# Reading a minibinder interface on a calponin-homology domain

The target is a calponin-homology (CH) domain-containing protein from Adineta steineri.

Target sequence: MTSRNVRGGGAMGGGGAAKAGGEQGGNAAANPTTIKERLLAWCQQATQGYQHVNVTNFSSSWADGMAFCALVHHYLPTSINYEALNPKDRRKNFEIAFKAAEDHGCAPLLDVNDMIEMGNKPDWKCVFTYIQSLYKHFVMMPQAMAARAAATQAGSH

Starting minibinder: SEERYRERFRRRFRGVLPDDFELFIETLFDISGLNRREVIRFFADFFRDFDDEIYEMFERFLRRR

Predicted starting complex, target first:
Amino acid sequence: MTSRNVRGGGAMGGGGAAKAGGEQGGNAAANPTTIKERLLAWCQQATQGYQHVNVTNFSSSWADGMAFCALVHHYLPTSINYEALNPKDRRKNFEIAFKAAEDHGCAPLLDVNDMIEMGNKPDWKCVFTYIQSLYKHFVMMPQAMAARAAATQAGSH
Amino acid sequence: SEERYRERFRRRFRGVLPDDFELFIETLFDISGLNRREVIRFFADFFRDFDDEIYEMFERFLRRR
């Protein structure tokens, strides 16, 4: 476990004088940027303390595959030998992360060749959507299973 | 500049959505704390310029709820 400290989501983008809480009294009913900021914060929390990883966006931060490996390792620590990874071996990093996630039930929405071809500017919408799928499988599905198991146990006793 | 990356992603994503659509939407509620209509609108606008089929799935879901 190499967790260290937690940073608030949206640190790089959240500093702008944008709509965050502005004069509209912070009416959250029409603030879709909150979805991006919250998912980014989750990524930052899950990868806190991982060497070679500093997630600040849904594009360049994911370009060498290390952030994907860290995120998957955080939830599936036996699936990836994180200390053996090399940030320069981008193709291998993507292959390792996407395979481990697929073995856990996450469909491989991102293609390794496409990620390599995009270099340091992967399409942020595609990355965002895949990471949301990881959130579904690492956070939402275990919560649903735990609730079901708790209901079954209560029924037995 | 090329659309092959997006096209491959769309094809793969459409392949998953029929089975996982509601859970995928529910994930966004958990992340954001926003109401259902706001979340569905976010993704409908998000995918409007990506794929008409995905966009219509969100629109159809919005009408049912």
């Amino acid at each position: 476990m190499t967790s260290r400290n937690v940073r608030g989501g949206g640190a790089m983008g959240g500093g702008g004088a944008a709509k965050a809480g502005g004069e509209q009294g912070g009416n959250a009913a029409a603030n879709p940027t909150t979805i991006k900021e919250r998912l980014l914060a989750w990524c930052q929390q899950a990868t806190q303390g991982y060497q070679h990883v500093n997630v600040t966006n849904f594009s360049s931060s994911w370009a060498d595959g290390m952030a994907f490996c860290a995120l998957v390792h955080h939830y599936l620590p036996t699936s990836i030998n994180y200390e053996a990874l090399n940030p320069k071996d981008r193709r291998k990093n993507f292959e390792i992360a996407f395979k481990a996630a697929e073995d856990h039930g996450c469909a491989p929405l991102l293609d390794v060749n496409d990620m390599i071809e995009m270099g340091n500017k992967p399409d942020w919408k595609c990355v965002f959507t895949y990471i949301q799928s990881l959130y579904k499988h690492f956070v939402m599905m275990p919560q649903a299973m735990a609730a079901r198991a708790a209901a079954t146990q209560a029924g037995s006793h | 500049s090329e659309e092959r990356y997006r096209e491959r992603f769309r094809r793969r994503f459409r392949g998953v959505l029929p089975d996982d659509f509601e859970l995928f939407i529910e994930t966004l509620f958990d992340i954001s704390g926003l109401n259902r209509r706001e979340v569905i609108r976010f993704f409908a606008d998000f995918f409007r310029d990506f794929d008409d089929e995905i966009y219509e799935m969100f629109e159809r879901f919005l009408r049912r709820r």

All structures and binding effects here are computed, and none is measured.

## The binder's helices and their flanking contacts

Within the binder, p.Arg6Gln + p.Arg12Leu sharply decreases predicted affinity for the target. In the starting design, Arg6 forms a salt bridge with target Asp123, while Arg12 pairs with target Asp111 and hydrogen-bonds to the backbone of target Pro108 and Leu110. Neither replacement carries a charge, and the mutant cannot be placed reliably on the target. Lost charge pairing is a plausible cause, and the starting design remains the running best.

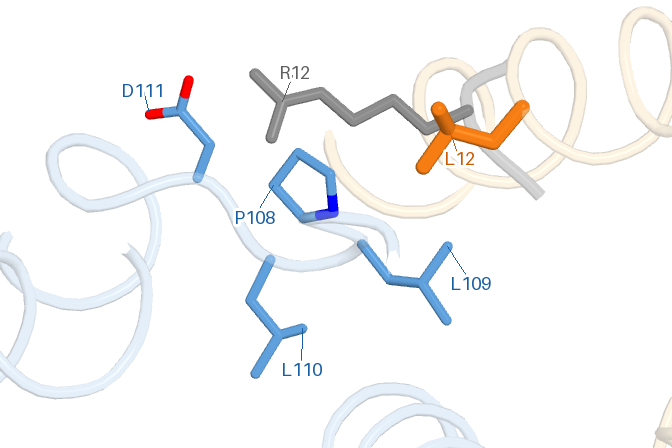
The p.Arg12Leu site beside target Pro108, Leu109, Leu110 and Asp111, with the old side chain gray, the new one orange and target residues blue. These views use one predicted model apiece and draw its polar contacts as dashes; some don't hold up in repeat predictions, and the text doesn't count them.

Swapped into the running best, p.Asp49Leu + p.Phe50Ile severely impairs modelled binding. Binder Asp49 has no stable partner, but Phe50 rests against target Cys126. The mutant has no dependable docking position, perhaps because isoleucine cannot stand in for the ring, or because the binder's loop needs its aspartate.

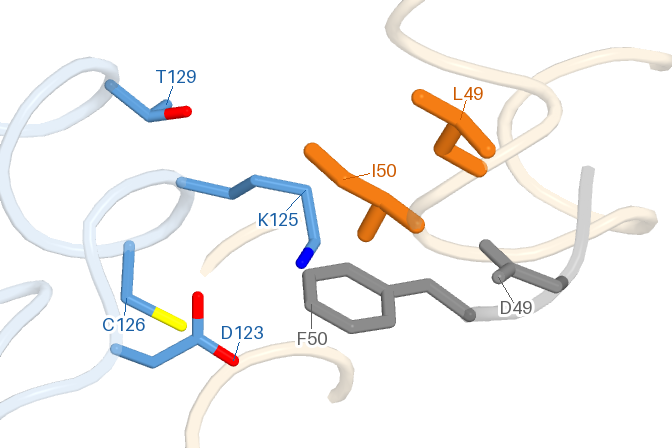
The p.Asp49Leu + p.Phe50Ile sites near target Lys125 and Cys126.

With p.Ile31Ala + p.Phe43Gln, the binder is predicted to hold the target more tightly. Ile31 lies against target Arg38, Leu39 and Tyr135; the smaller alanine keeps only Tyr135 and adds a backbone hydrogen bond to it. Gln43 merely grazes target Gln132, which the phenylalanine pressed against. Binder Leu28 now reaches target Phe128, so trimming bulk may let the helix settle, though neither substitution can be credited alone. This becomes the running best.

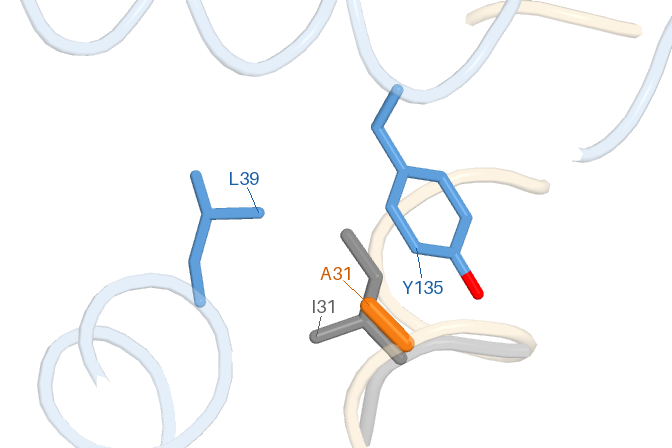
The p.Ile31Ala site beside target Leu39 and Tyr135, with the old binder overlaid on the new pose.

When p.Arg12Ser + p.Val39Met is introduced, predicted binding is greatly weakened. Binder Arg12 spans target Leu109 and Asp111, and Val39 touches target Ile35. Serine is probably too short for the first job and methionine may crowd the second, but the mutant yields no trustworthy complex to inspect.

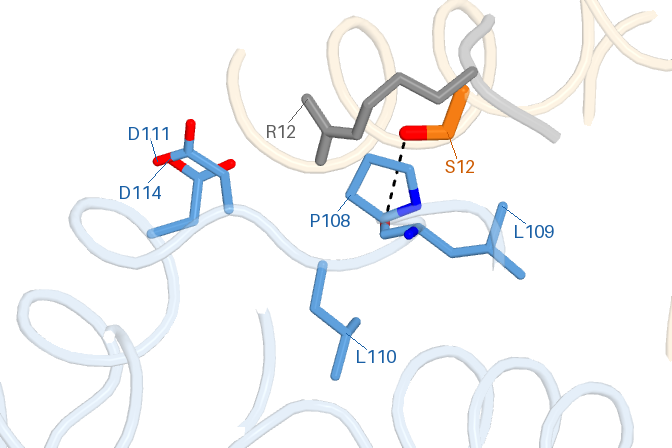
The p.Arg12Ser site near target Pro108, Leu109, Leu110 and Asp111.

If p.Tyr5Arg + p.Glu26Gln were made, binding would probably be compromised. Binder Tyr5 lies across target Asp114, Met118, Asp123 and Cys126. Arginine gains a salt bridge to target Glu117 but gives up Asp123 and Cys126, and the pose shifts. Binder position 26 trades contact with target Val6 for a glancing one with Met140. A new salt bridge need not repay a well-seated ring.

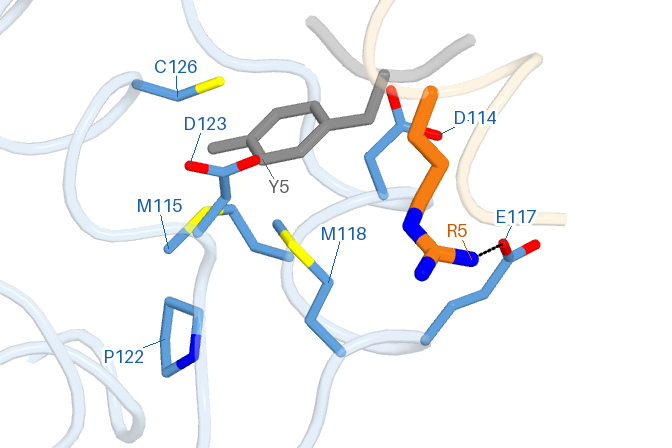
The p.Tyr5Arg site among target Asp114, Glu117, Met118, Asp123 and Cys126.

## Around target Tyr135 and the binder's loops

The pair p.Thr27Ser + p.Asp30His greatly strengthens predicted binding. Ser27 keeps threonine's hydrogen bond to target Gln132 while withdrawing from target Tyr135 and Met140. His30 retains aspartate's contacts with those two residues and adds a hydrogen bond to target Gln143. Nearby, binder Leu34 and Asn35 engage the target loop from Gly26 to Ala30. A smaller side chain next to a polar ring seems to suit this surface, and both are carried into the new running best.

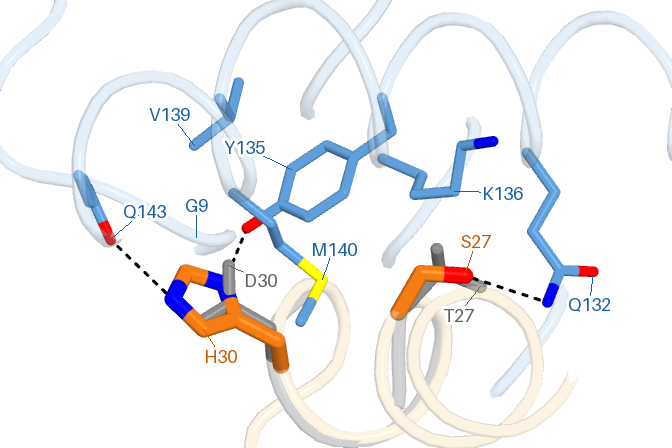
The p.Thr27Ser + p.Asp30His sites near target Gln132, Tyr135, Met140 and Gln143, with the old binder overlaid on the new pose.

Within the binder, p.His30Tyr + p.Ser32Tyr markedly decreases computed affinity. Tyr30 still meets target Met140 but lacks histidine's hydrogen bonds to target Tyr135 and Gln143. Tyr32 adds contact with target Ile35, yet the backbone hydrogen bond to target Arg38 goes. Larger rings apparently do not compensate for those polar links.

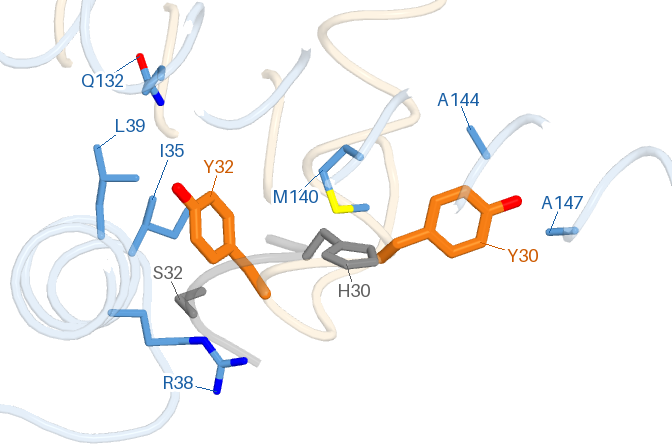
The p.His30Tyr + p.Ser32Tyr sites near target Ile35, Arg38 and Met140.

Swapped into the running best, p.Leu34Lys impairs modelled binding. The leucine nestles among target Ala28, Ala30, Thr34, Ile35 and Arg38. Lysine keeps Ile35 and hydrogen-bonds to the backbone of target Thr33, but brings its positive charge close to Arg38. Binder Asn35 also loses its backbone links to the target loop. This single substitution suggests that the site prefers an uncharged, hydrophobic side chain.

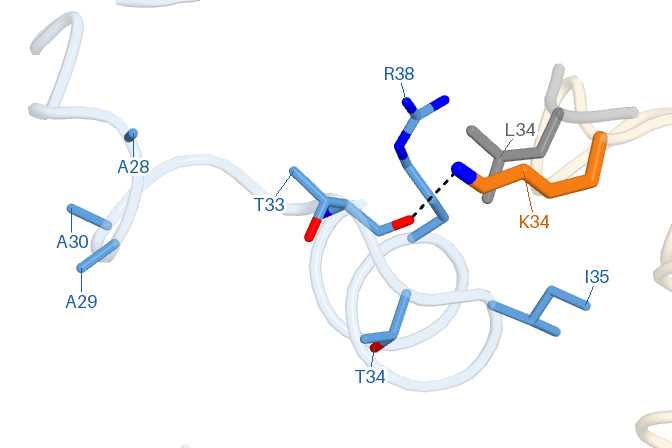
The p.Leu34Lys site among target Ala28, Ala30, Thr33, Ile35 and Arg38.

With p.Arg36Phe + p.Asp49Ile, the binder is predicted to hold the target far more loosely. Binder Arg36 makes a backbone hydrogen bond with target Gly26, and Asp49 just brushes target Lys125. No reliable binding mode emerges for the mutant, which these light contacts hardly explain. Both substitutions replace charge with hydrophobic bulk, which might disturb the binder itself.

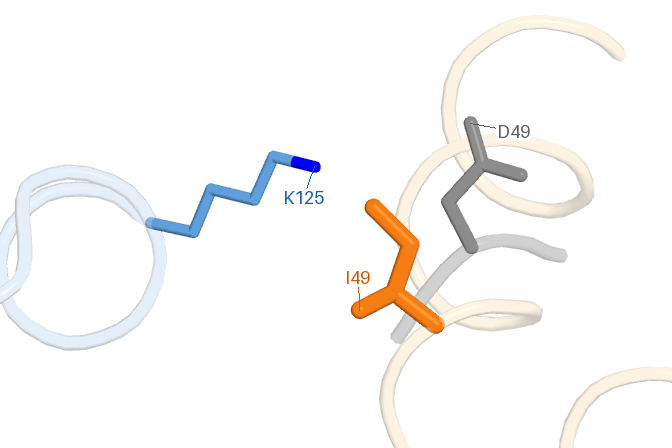
The p.Asp49Ile site beside target Lys125.

When p.Ala31Ile + p.Phe50Glu is introduced, computed binding is much weakened. The restored isoleucine touches target Arg38, Leu39 and Trp42 as well as Tyr135, but binder Leu28 loses target Leu39. Glu50 abandons phenylalanine's contacts with target Lys125 and Cys126. Either crowding at position 31 or the missing ring could be responsible.

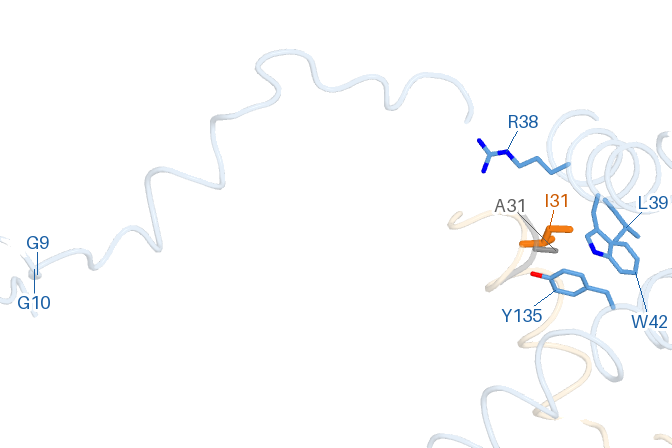
The p.Ala31Ile site among target Arg38, Leu39, Trp42 and Tyr135.

## Target Gln132, Leu109 and the Gly26 loop

If p.Phe24Tyr + p.Gln43Met were made, binding would probably be badly compromised. Binder Phe24 sits against target Thr129, Gln132 and Ser133, with a backbone hydrogen bond to Gln132; tyrosine retains only the packing with Gln132. Binder Gln43, which by now hydrogen-bonds to that same residue, gives way to a methionine with no lasting contact. Both substitutions thus appear to loosen the hold on one target glutamine.

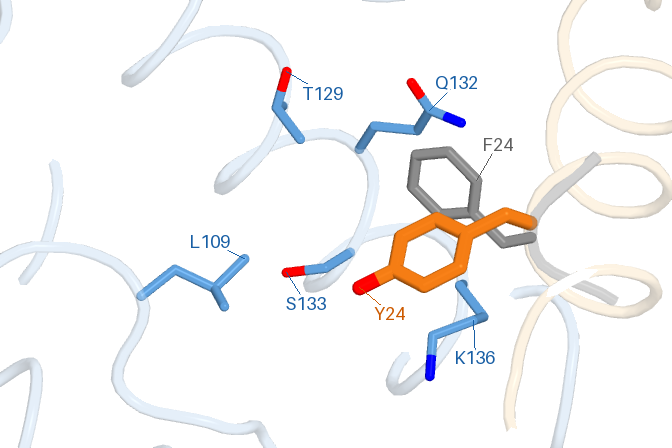
The p.Phe24Tyr site beside target Thr129, Gln132 and Ser133.

The pair p.Arg12Gln + p.Phe47Leu greatly weakens predicted binding. Gln12 preserves the hydrogen bond to the backbone of target Pro108 and the contact with Leu109, but cannot form the salt bridge to Asp111. Binder position 47 loses a faint contact with target Thr129. Leucine, serine and glutamine at position 12 all point to a need for arginine, although each comes with a second substitution.

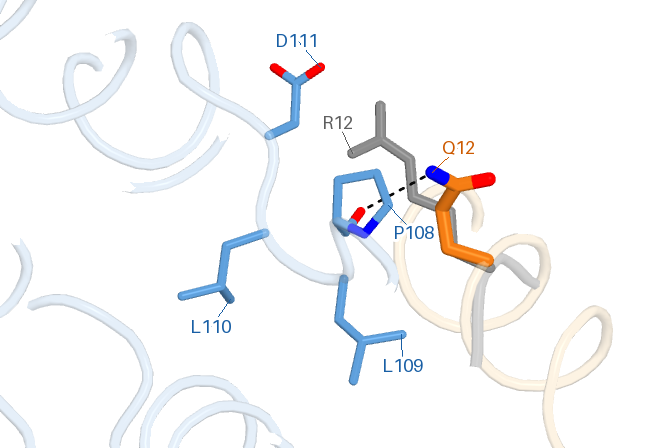
The p.Arg12Gln site beside target Pro108, Leu109 and Asp111.

Within the binder, p.Gly33Thr + p.Asn35Ser steeply decreases modelled affinity. Binder Gly33 and Asn35 both make backbone hydrogen bonds to target Gly26, and Asn35 also to Ala28. Thr33 only skims target Ala29 and Arg38, and Ser35 has no steady partner. Glycine permits backbone angles that threonine resists, so the loop may lose the shape this pairing requires.

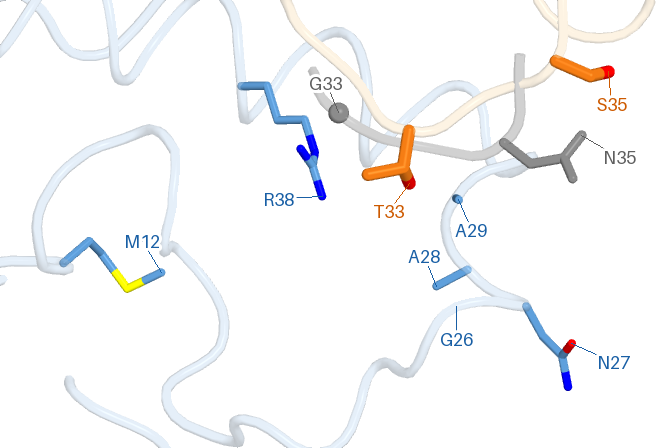
The p.Gly33Thr + p.Asn35Ser sites near target Gly26, Asn27, Ala28 and Arg38.

Swapped into the running best, p.Phe13Leu boosts predicted binding. Leucine touches target Leu109 and Thr129, just as phenylalanine does. Farther along the helix, binder Arg4 gains a salt bridge to target Glu117 and Tyr5 reaches target Leu110. The smaller hydrophobic side chain may let the helix seat better, and this mutant becomes the running best.

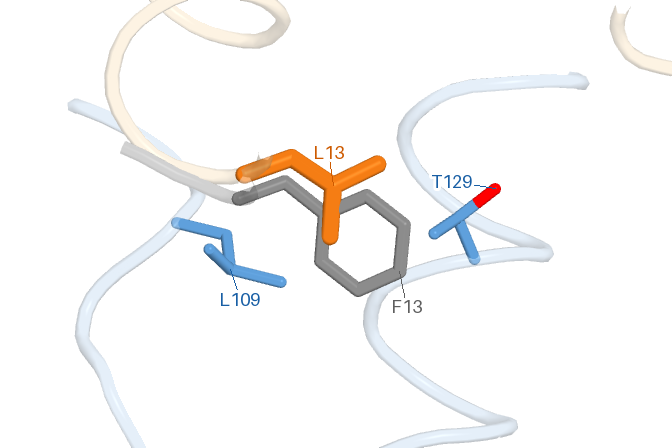
The p.Phe13Leu site beside target Leu109 and Thr129.

## The rim and the binder's second helix

With p.Glu26Arg, the binder is predicted to hold the target more loosely. Both side chains make only glancing contact with target Met140, so the local picture does not explain the result. Elsewhere, binder Leu28 loses target Leu39, and Leu34 loses target Ala30 and Thr34, suggesting an indirect effect of the charge reversal.

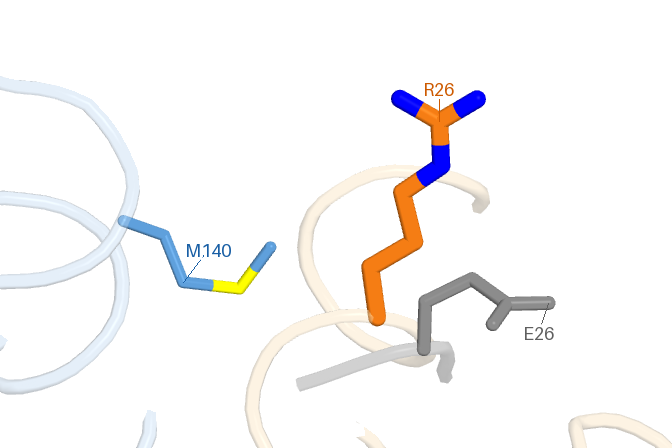
The p.Glu26Arg site beside target Met140.

When p.Phe42Tyr + p.Met57Arg is introduced, modelled binding is greatly weakened. Tyr42 keeps phenylalanine's contacts with target Pro32, Ile35 and Phe128, and binder position 57 has no consistent target contact either way. The contacts leave the cause open: a hydroxyl may be unwelcome in this hydrophobic patch, or arginine may unsettle the binder's third helix.

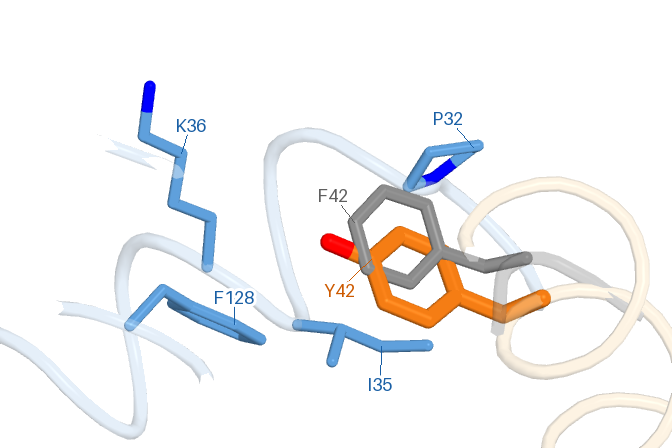
The p.Phe42Tyr site among target Pro32, Ile35 and Phe128.

If p.Glu2Phe + p.Glu26Arg were made, binding would probably be compromised. Phe2 keeps the contact with target Met118 and removes a negative charge near target Asp123, but binder Ser1 loses its backbone hydrogen bond to target Glu117. Arg26 again only brushes target Met140. Since p.Glu26Arg is unfavorable alone, we can say only that Phe2 does not rescue it.

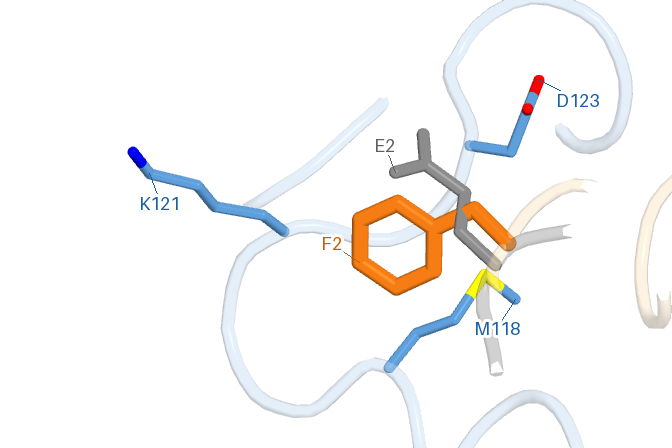
The p.Glu2Phe site near target Met118, Lys121 and Asp123.

The pair p.Ser1Ile + p.Gln43His greatly weakens predicted binding. Ile1 loses serine's backbone hydrogen bond to target Glu117, while His43 preserves the hydrogen bond to target Gln132. Binder Tyr5 and Leu28 also part from target Leu110 and Leu39, respectively. Serine often caps the start of a helix, so its loss may matter, but the two effects cannot be separated.

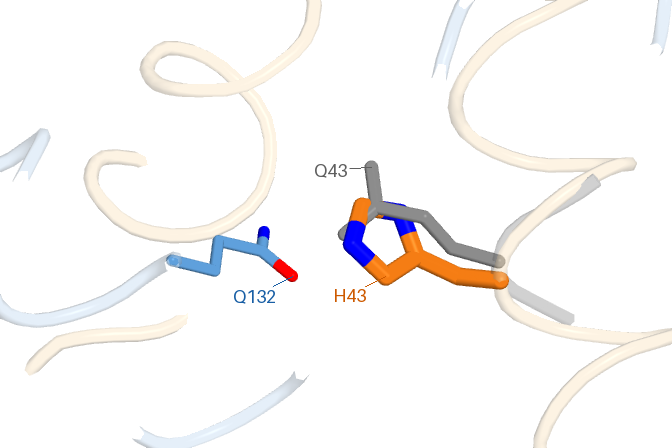
The p.Gln43His site beside target Gln132.

## The whole interface

The best design overall carries p.Phe13Leu + p.Thr27Ser + p.Asp30His + p.Ile31Ala + p.Phe43Gln. It is predicted to bind far better than the starting design, through a confidently modelled interface.

Final sequence: SEERYRERFRRRLRGVLPDDFELFIESLFHASGLNRREVIRFQADFFRDFDDEIYEMFERFLRRR

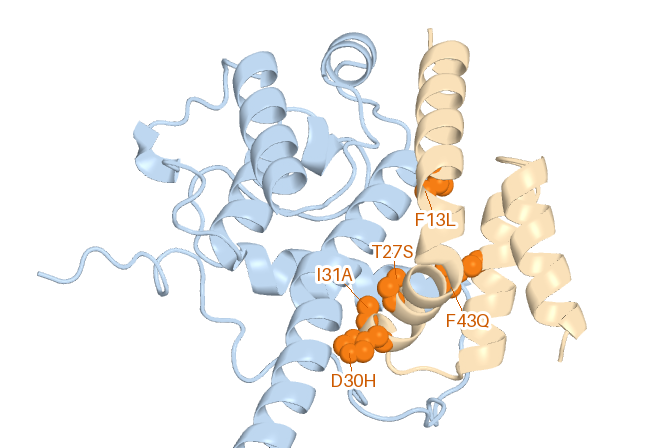
The final complex, with the target pale blue, the binder pale orange and side chains that differ from the start as orange spheres.

At the target's acidic patch, the predictions favor arginines: binder Arg4, Arg6, Arg8 and Arg12 pair with target Glu117, Asp123, Asp114 and Asp111, respectively. Alongside them, binder Tyr5, Phe9 and Leu13 cover the surface around target Leu109, Leu110 and Cys126. Binder Phe42, Phe46 and Phe50 lay rings along a strip from target Ile35 past Phe128 to Cys126, while Leu28 and Leu34 flank target Ile35.

Around target Gln132 and Tyr135, the predictions favor binder Phe24, small side chains at 27 and 31, and hydrogen-bonding His30 and Gln43. They also favor keeping Gly33 and Asn35 against the target's loop, along with Ser1, Glu26 and Asp49 at the rim.

The changes to avoid are a positive charge at binder position 34 or 26 and, on evidence from paired substitutions, removing Arg12 or Phe50, adding bulk at 30 to 33, or giving Phe24 or Phe42 a hydroxyl.